# Substitutions in an antibody Fv against citrate lyase acyl carrier protein

Target, bacterial citrate lyase acyl carrier protein: MEIYNKGIAGTLESSDAMITVEPNESGIELYVDSVVMNVYGRQIKELILKTLATLEVAKAKVTVIDKGALECTLKARLECAVYRSCDASRKNIPWENI

Starting Fv, with heavy (H:) and light (L:) chains each numbered sequentially: VH: QVQLQESGPGLVKPSETLSLTCTVSGFSVSIDEWHWVRQAPGKGLEWLGVIVYAIYTEYNTPFTSRLTISVDTSKNQFSLKLSSVTAADTAVYYCARGDDDDEYHWGQGTLVTVSS VL: EIVLTQSPDFQSVTPKEKVTITCRASQSIGSSLHWYQQKPDQSPKLLIKHASELLSGIPSRFSGSGSGTDFTLTINSLEAEDAATYYCQQDYYFPSTFGQGTKLEIK

The two are predicted to dock like this:
Amino acid sequence: MEIYNKGIAGTLESSDAMITVEPNESGIELYVDSVVMNVYGRQIKELILKTLATLEVAKAKVTVIDKGALECTLKARLECAVYRSCDASRKNIPWENI
Amino acid sequence: QVQLQESGPGLVKPSETLSLTCTVSGFSVSIDEWHWVRQAPGKGLEWLGVIVYAIYTEYNTPFTSRLTISVDTSKNQFSLKLSSVTAADTAVYYCARGDDDDEYHWGQGTLVTVSS
Amino acid sequence: EIVLTQSPDFQSVTPKEKVTITCRASQSIGSSLHWYQQKPDQSPKLLIKHASELLSGIPSRFSGSGSGTDFTLTINSLEAEDAATYYCQQDYYFPSTFGQGTKLEIK
Repeated sequence: MEIYNKGIAGTLESSDAMITVEPNESGIELYVDSVVMNVYGRQIKELILKTLATLEVAKAKVTVIDKGALECTLKARLECAVYRSCDASRKNIPWENI
Repeated sequence: QVQLQESGPGLVKPSETLSLTCTVSGFSVSIDEWHWVRQAPGKGLEWLGVIVYAIYTEYNTPFTSRLTISVDTSKNQFSLKLSSVTAADTAVYYCARGDDDDEYHWGQGTLVTVSS
Repeated sequence: EIVLTQSPDFQSVTPKEKVTITCRASQSIGSSLHWYQQKPDQSPKLLIKHASELLSGIPSRFSGSGSGTDFTLTINSLEAEDAATYYCQQDYYFPSTFGQGTKLEIK
């Protein structure tokens, strides 16, 4: 999937995460700020990168502000932010891969 | 069973670019972490950088301006390019897979000598 | 960057004795510390992952303990084949870092 616009999903409330996905010229630029960074920081980054790879996103700037979200919540927010950052009017978007 | 094999020139001239390739068999280079680590003669292990899920790279701080790690998924390979080398870059270079259980699977290593 | 400091740098040990190697991290890394054995002209060999998990095929005389910042590798009855250099590694934070190494020799 190609990232054309800024997409945002989630909130800054307890047990949630706000994820912002923006266009990038080359590769993945990843920023993670998490209240559980010292315990799960590596695992959060791996989840983000695995999800982006599954969605075939090779170029994006991703900002994650995590307030203690469950893994399933992080994944859902990221998927939603990616969807919102794509031009859904373009043909051949592979929705079956989500 | 994952196997990793480093390949490339054993001798590189100062100021040139050191270029190494790691050929991976038994697992896709597009998944997990793919690391480069080096060891200067008689010295300890030094982590150079990683490419993760073929889309994300991180480099050790001293190398951020000189190091590029990339993937060729069609050949199931990942590569290291280190520019502007000096004698201090003489080392055995290892490629390694970091799996989802944080276990490293190492290649055999290849010696690269930087000399005129 | 997480600095890992091993102690001792070098030890000459009589066979059958107990050996203890320590690794101290400059900040907490939980249990994300791994121990390697390296013999001359060989790749590092993983002995213990996650501070205390002994890998399959590694002799039971090897054990690891610790969490947070202080970690220990123990060899309960040293054998001649255990002469090697030992490294600790953390990969909790990038950049991943290694201790400076501990060389064990047999008397």

Nothing here is measured in the laboratory, and all structures and effects on binding are a model's predictions.

## 1. Variant at H:53

Substituting Y to L at position H:53, in CDR-H2, reduces predicted binding relative to the starting design. The tyrosine lies against target helix residues L49, K50 and A53. Leucine may cover this surface less well, but the variant has no reliable modelled pose.

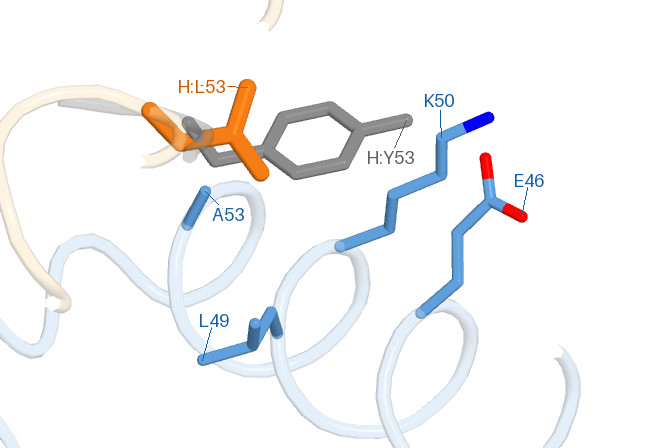
Y to L at position H:53, with the old side chain gray, the new one orange and target E46, L49, K50 and A53 blue. These views use one predicted model apiece and draw its polar contacts as dashes; the text follows the consensus of the predictions, so the two can differ.

## 2. Variant at H:53

With Y to F at position H:53, the design underperforms in silico. Phenylalanine keeps the ring and lacks only the hydroxyl, suggesting that aromaticity alone is insufficient. The pose is too uncertain to show why.

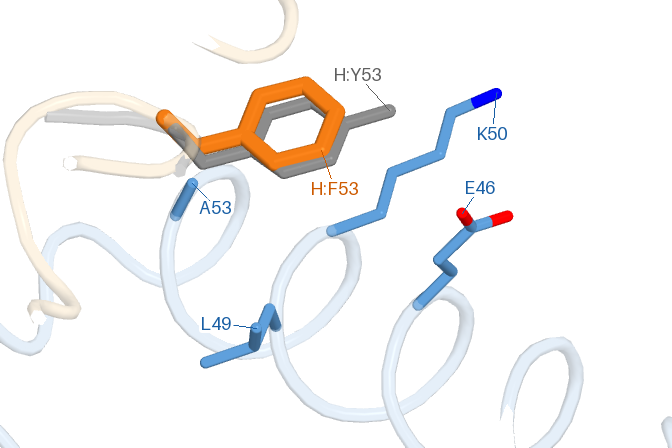
Y to F at position H:53, beside target E46, L49, K50 and A53.

## 3. Variant at H:33 and L:92

Combining E to D at position H:33 (CDR-H1) with Y to K at position L:92 (CDR-L3) gives a predicted loss. Originally, H:E33 forms a salt bridge with target R42, while L:Y92 hydrogen-bonds to the target backbone at N38, V39 and Y40. The new contacts are uncertain, and the two effects cannot be separated.

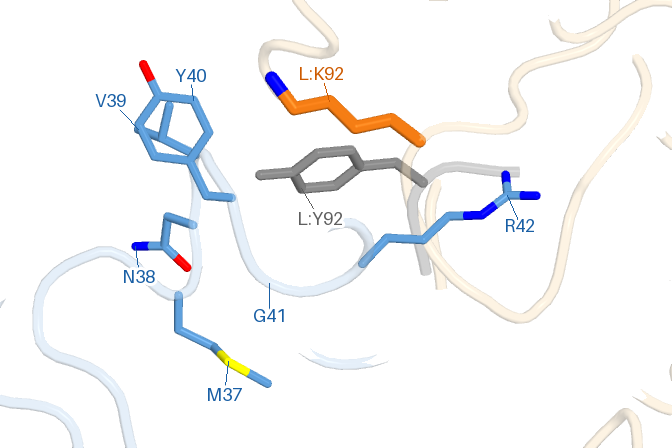
Y to K at position L:92, with target M37 through R42.

## 4. Variant at L:92

Changing Y to P at position L:92 makes the Fv less likely to bind, by the model. No dependable pose emerges. Proline cannot reproduce the tyrosine's side-chain hydrogen bonds, and its constrained backbone may distort CDR-L3 where it meets target N38 and V39.

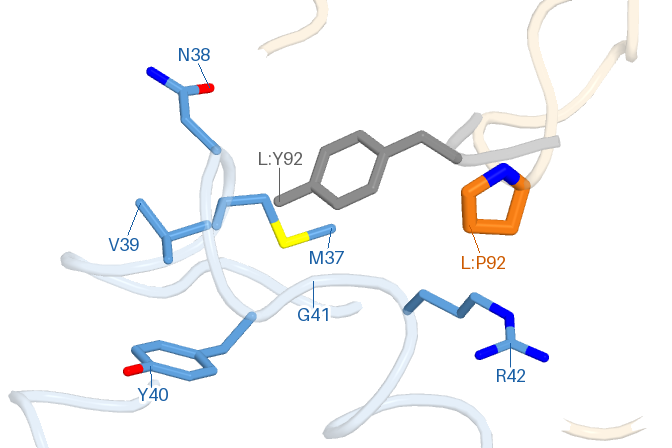
Y to P at position L:92, with target M37 through R42.

## 5. Variant at H:55 and L:91

With I to L at position H:55 (CDR-H2) and D to N at position L:91 (CDR-L3), predicted affinity falls sharply. In the starting design, H:I55 contacts target I28, L52 and A53, and L:D91 makes a backbone hydrogen bond to target R42. Altered branching or lost charge near the arginine could be responsible, but the model cannot place this variant reliably.

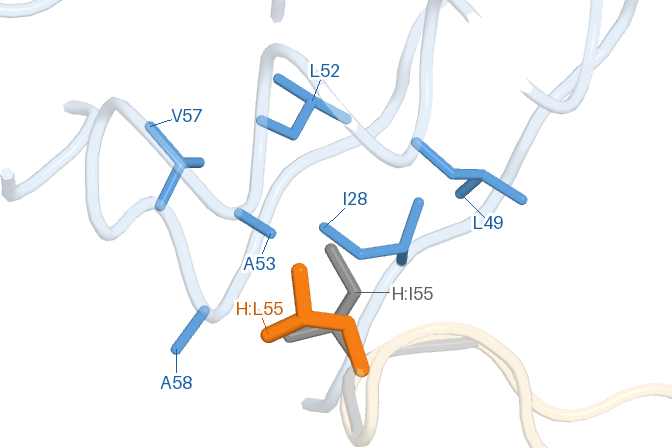
I to L at position H:55, near target I28, L49, L52 and A53.

## 6. Variant at L:92 and L:93

Together, Y to V at position L:92 and Y to D at position L:93 give a large predicted gain, and this variant becomes the running best. L:V92 retains packing against target N38 and V39, while main-chain hydrogen bonds with target G41 and R42 replace the tyrosine's bonds. Position L:93 exchanges a hydrogen bond to target N38 for a salt bridge with K45.

Elsewhere, L:Q27 now hydrogen-bonds to target N38, and H:I55 reaches target L49. Compact valine may let the loop settle against the helix while aspartate complements the lysine's charge, although neither substitution can be credited alone.

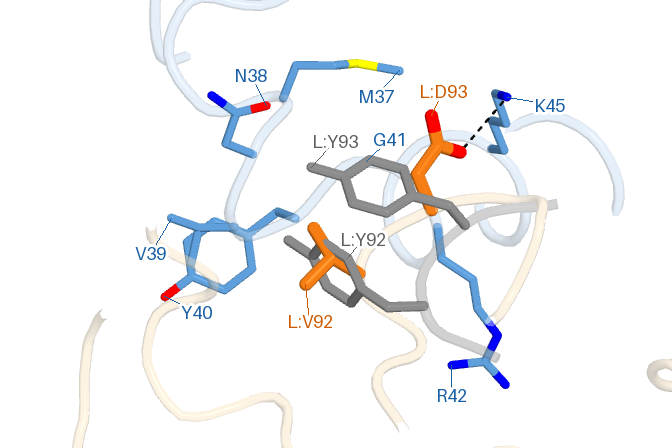
Y to V at position L:92 and Y to D at position L:93, with target M37 through R42 and K45.

## 7. Variant at H:53 and L:91

Pairing Y to L at position H:53 with D to Y at position L:91 greatly reduces predicted binding relative to the running best. Leucine keeps target L49 and K50 but loses E46 and A53. L:D91 packs against target R42 and forms a salt bridge with it, whereas tyrosine only grazes it. Either loss may matter, and a new salt bridge between H:D100 and target K50 does not compensate.

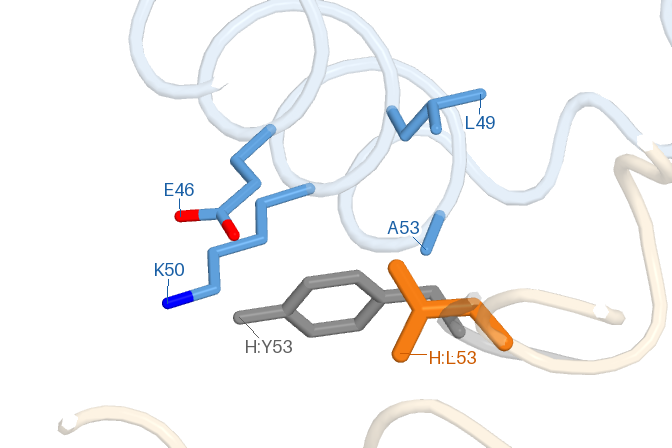
Y to L at position H:53, beside target E46, L49, K50 and A53.

## 8. Variant at L:27

Predicted binding is essentially unchanged by Q to L at position L:27, in CDR-L1. A hydrogen bond to target N38 gives way to packing on the same residue, suggesting that this bond is dispensable. The running best keeps glutamine.

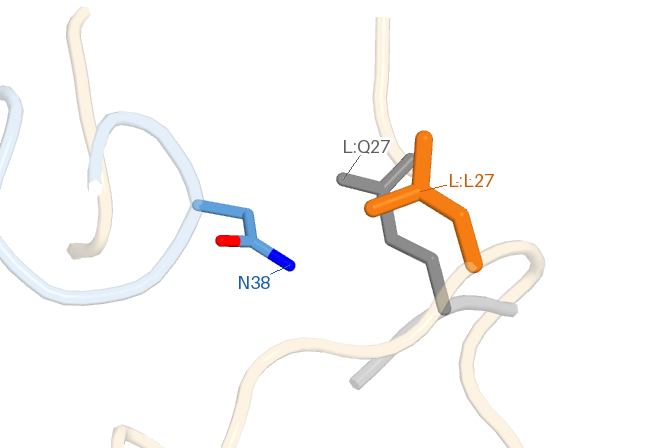
Q to L at position L:27, beside target N38.

## 9. Variant at H:98

A variant with G to N at position H:98, in CDR-H3, outperforms the running best in silico and replaces it. Glycine makes no consistent target contact, asparagine only brushes target R42, and the bond from L:Q27 to target N38 disappears. These contacts do not explain the gain.

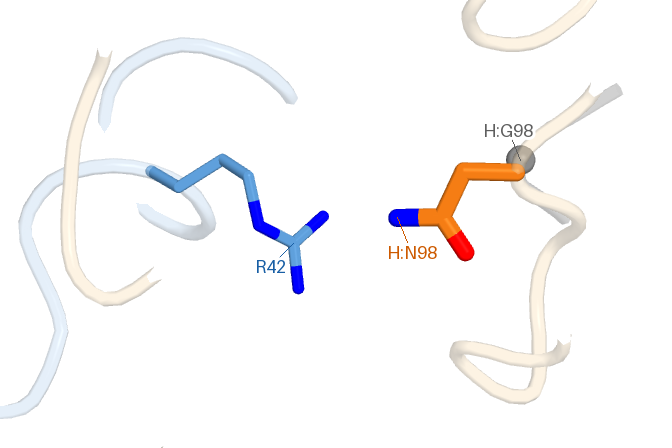
G to N at position H:98, near target R42.

## 10. Variant at H:53

On this background, Y to L at position H:53 alone causes a large predicted loss. Leucine again gives up target E46 and A53, and neighbouring H:I55 loses target L52 and A53. Although H:D100 gains a salt bridge with target K50, tyrosine appears important for seating CDR-H2 along the helix.

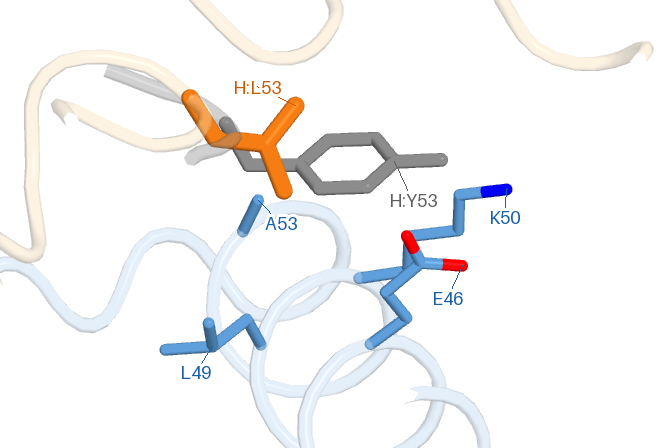
Y to L at position H:53, with target E46, L49, K50 and A53.

## 11. Variant at L:92

After V to E at position L:92, predicted affinity falls steeply. Valine's packing and main-chain hydrogen bonds give way to glancing contacts with target N38, V39 and R42, and H:E58 loses its salt bridge with target K45. A long, charged side chain probably fits poorly where the two backbones approach.

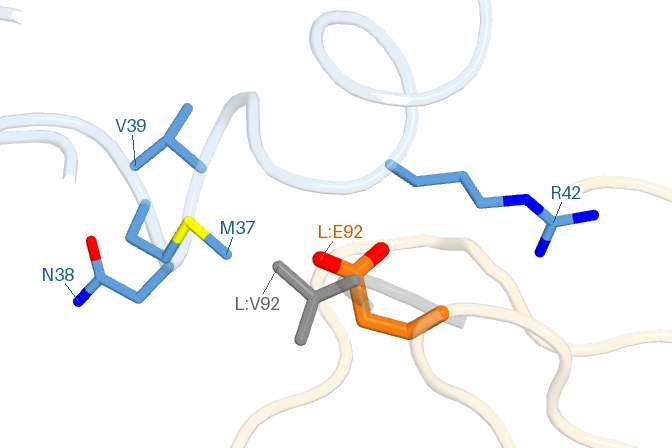
V to E at position L:92, with target M37, N38, V39 and R42.

## 12. Variant at L:94

Substituting F to W at position L:94, in CDR-L3, improves predicted binding and is carried forward. Phenylalanine contacts only target R42, whereas tryptophan spans R42, K45 and L49. The larger indole plausibly covers more nonpolar surface across successive helical turns.

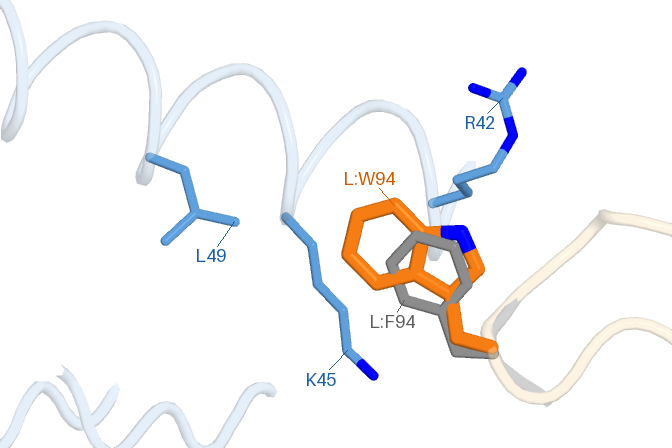
F to W at position L:94, with target R42, K45 and L49.

## 13. Variant at H:33

With E to W at position H:33, the Fv is far less likely to bind, by the model. The salt bridge to target R42 is replaced by packing and a hydrogen bond with target E46. Despite some new contacts elsewhere, H:Y53 loses target E46 and H:I55 loses target L49, suggesting that the bulky ring displaces CDR-H2.

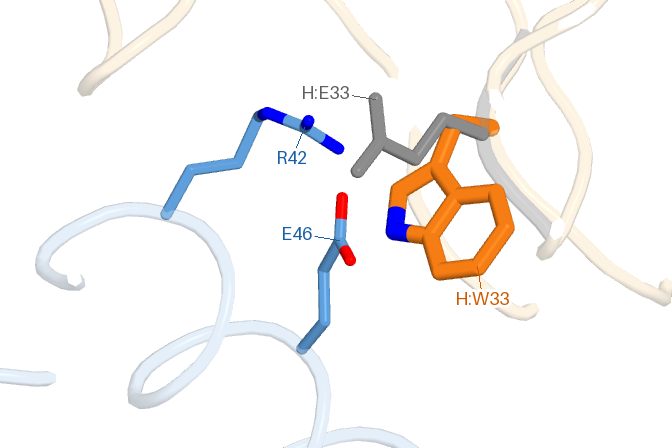
E to W at position H:33, near target R42 and E46.

## 14. Variant at H:33

The variant with E to H at position H:33 underperforms in silico. Histidine likewise leaves target R42 to rest against E46, with the same losses at H:Y53 and H:I55. Its smaller ring may account for the milder penalty.

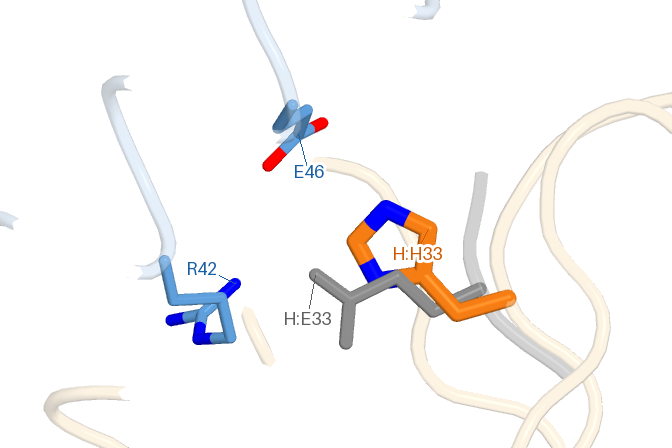
E to H at position H:33, near target R42 and E46.

## 15. Variant at L:92 and L:94

Combining V to I at position L:92 with W to F at position L:94 reduces predicted binding. Isoleucine keeps valine's packing but loses the main-chain bond to target G41, and phenylalanine gives up target K45 and L49. Variant 12 suggests that removing tryptophan contributes, while the effect of isoleucine remains unresolved.

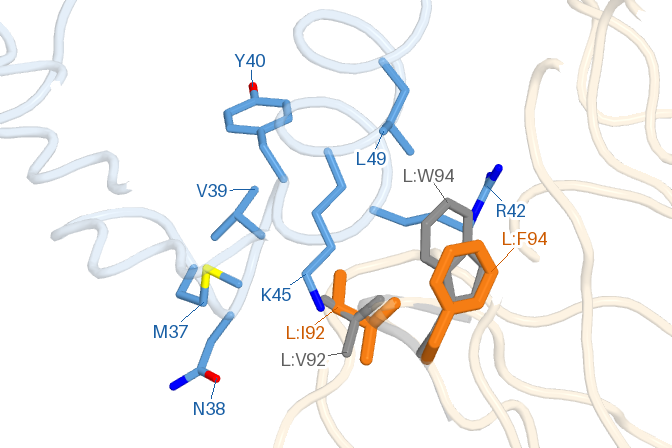
V to I at position L:92 and W to F at position L:94, with target N38, V39, R42, K45 and L49.

## 16. Variant at H:33

Changing E to S at position H:33 leaves predicted affinity about level, and glutamate is retained. Serine loses the salt bridge to target R42 and scarcely reaches target E46. The penalties for tryptophan and histidine therefore seem to reflect bulk more than lost charge, perhaps because H:D102 and L:D91 also pair with the arginine.

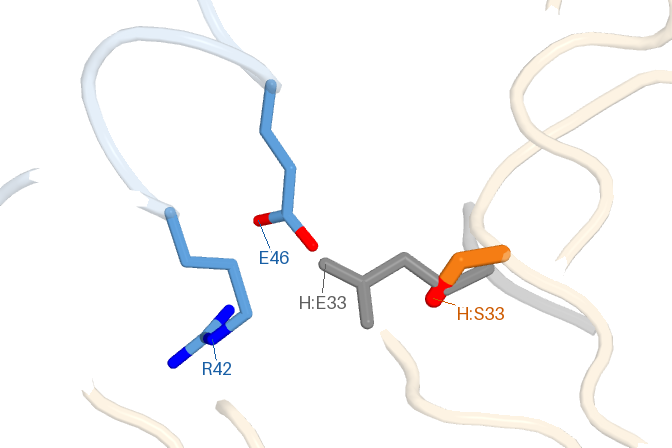
E to S at position H:33, near target R42 and E46.

## 17. Variant at H:58

With E to D at position H:58, in CDR-H2, predicted binding is about the same, and the running best stands. The shorter aspartate loses the salt bridge to target K45, while H:I55 gains a main-chain bond with target I28. The bridge may be redundant, since L:D93 also engages that lysine.

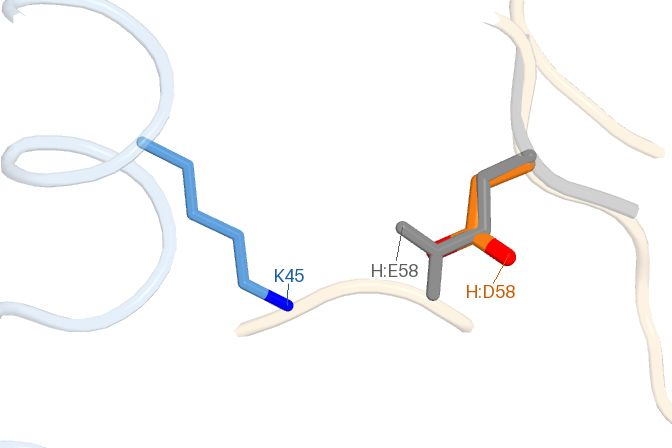
E to D at position H:58, near target K45.

## Final design and target preferences

Variant 12 is the best overall and far outperforms the starting design in silico. It carries L:V92, L:D93, L:W94 and H:N98.

Final sequence: VH: QVQLQESGPGLVKPSETLSLTCTVSGFSVSIDEWHWVRQAPGKGLEWLGVIVYAIYTEYNTPFTSRLTISVDTSKNQFSLKLSSVTAADTAVYYCARNDDDDEYHWGQGTLVTVSS VL: EIVLTQSPDFQSVTPKEKVTITCRASQSIGSSLHWYQQKPDQSPKLLIKHASELLSGIPSRFSGSGSGTDFTLTINSLEAEDAATYYCQQDVDWPSTFGQGTKLEIK

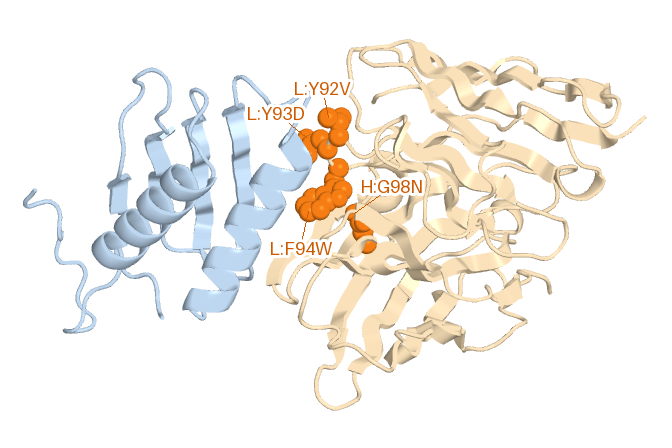
The final complex, with the target pale blue, the binder pale orange and side chains that differ from the start as orange spheres.

The predictions favor a binder that covers the target helix from R42 to A53 and fits closely against the preceding loop. In CDR-H2, they favor tyrosine at H:53, flanked by H:V52, H:I55 and H:Y56 on the hydrophobic surface around target I28 and L49. In CDR-L3, they favor compact valine at L:92 together with aspartate at L:93 facing target K45, and a broad tryptophan at L:94. Acidic L:D91, H:D102 and H:E33 surround target R42, although H:33 also accepts serine. Asparagine is preferred to glycine at H:98 for unclear reasons, and L:27 and H:58 tolerate the substitutions tried.

The predictions disfavor leucine or phenylalanine at H:53, bulky rings at H:33, and proline or glutamate at L:92. Replacing L:D91 also warrants caution, though its predicted losses come only from paired substitutions.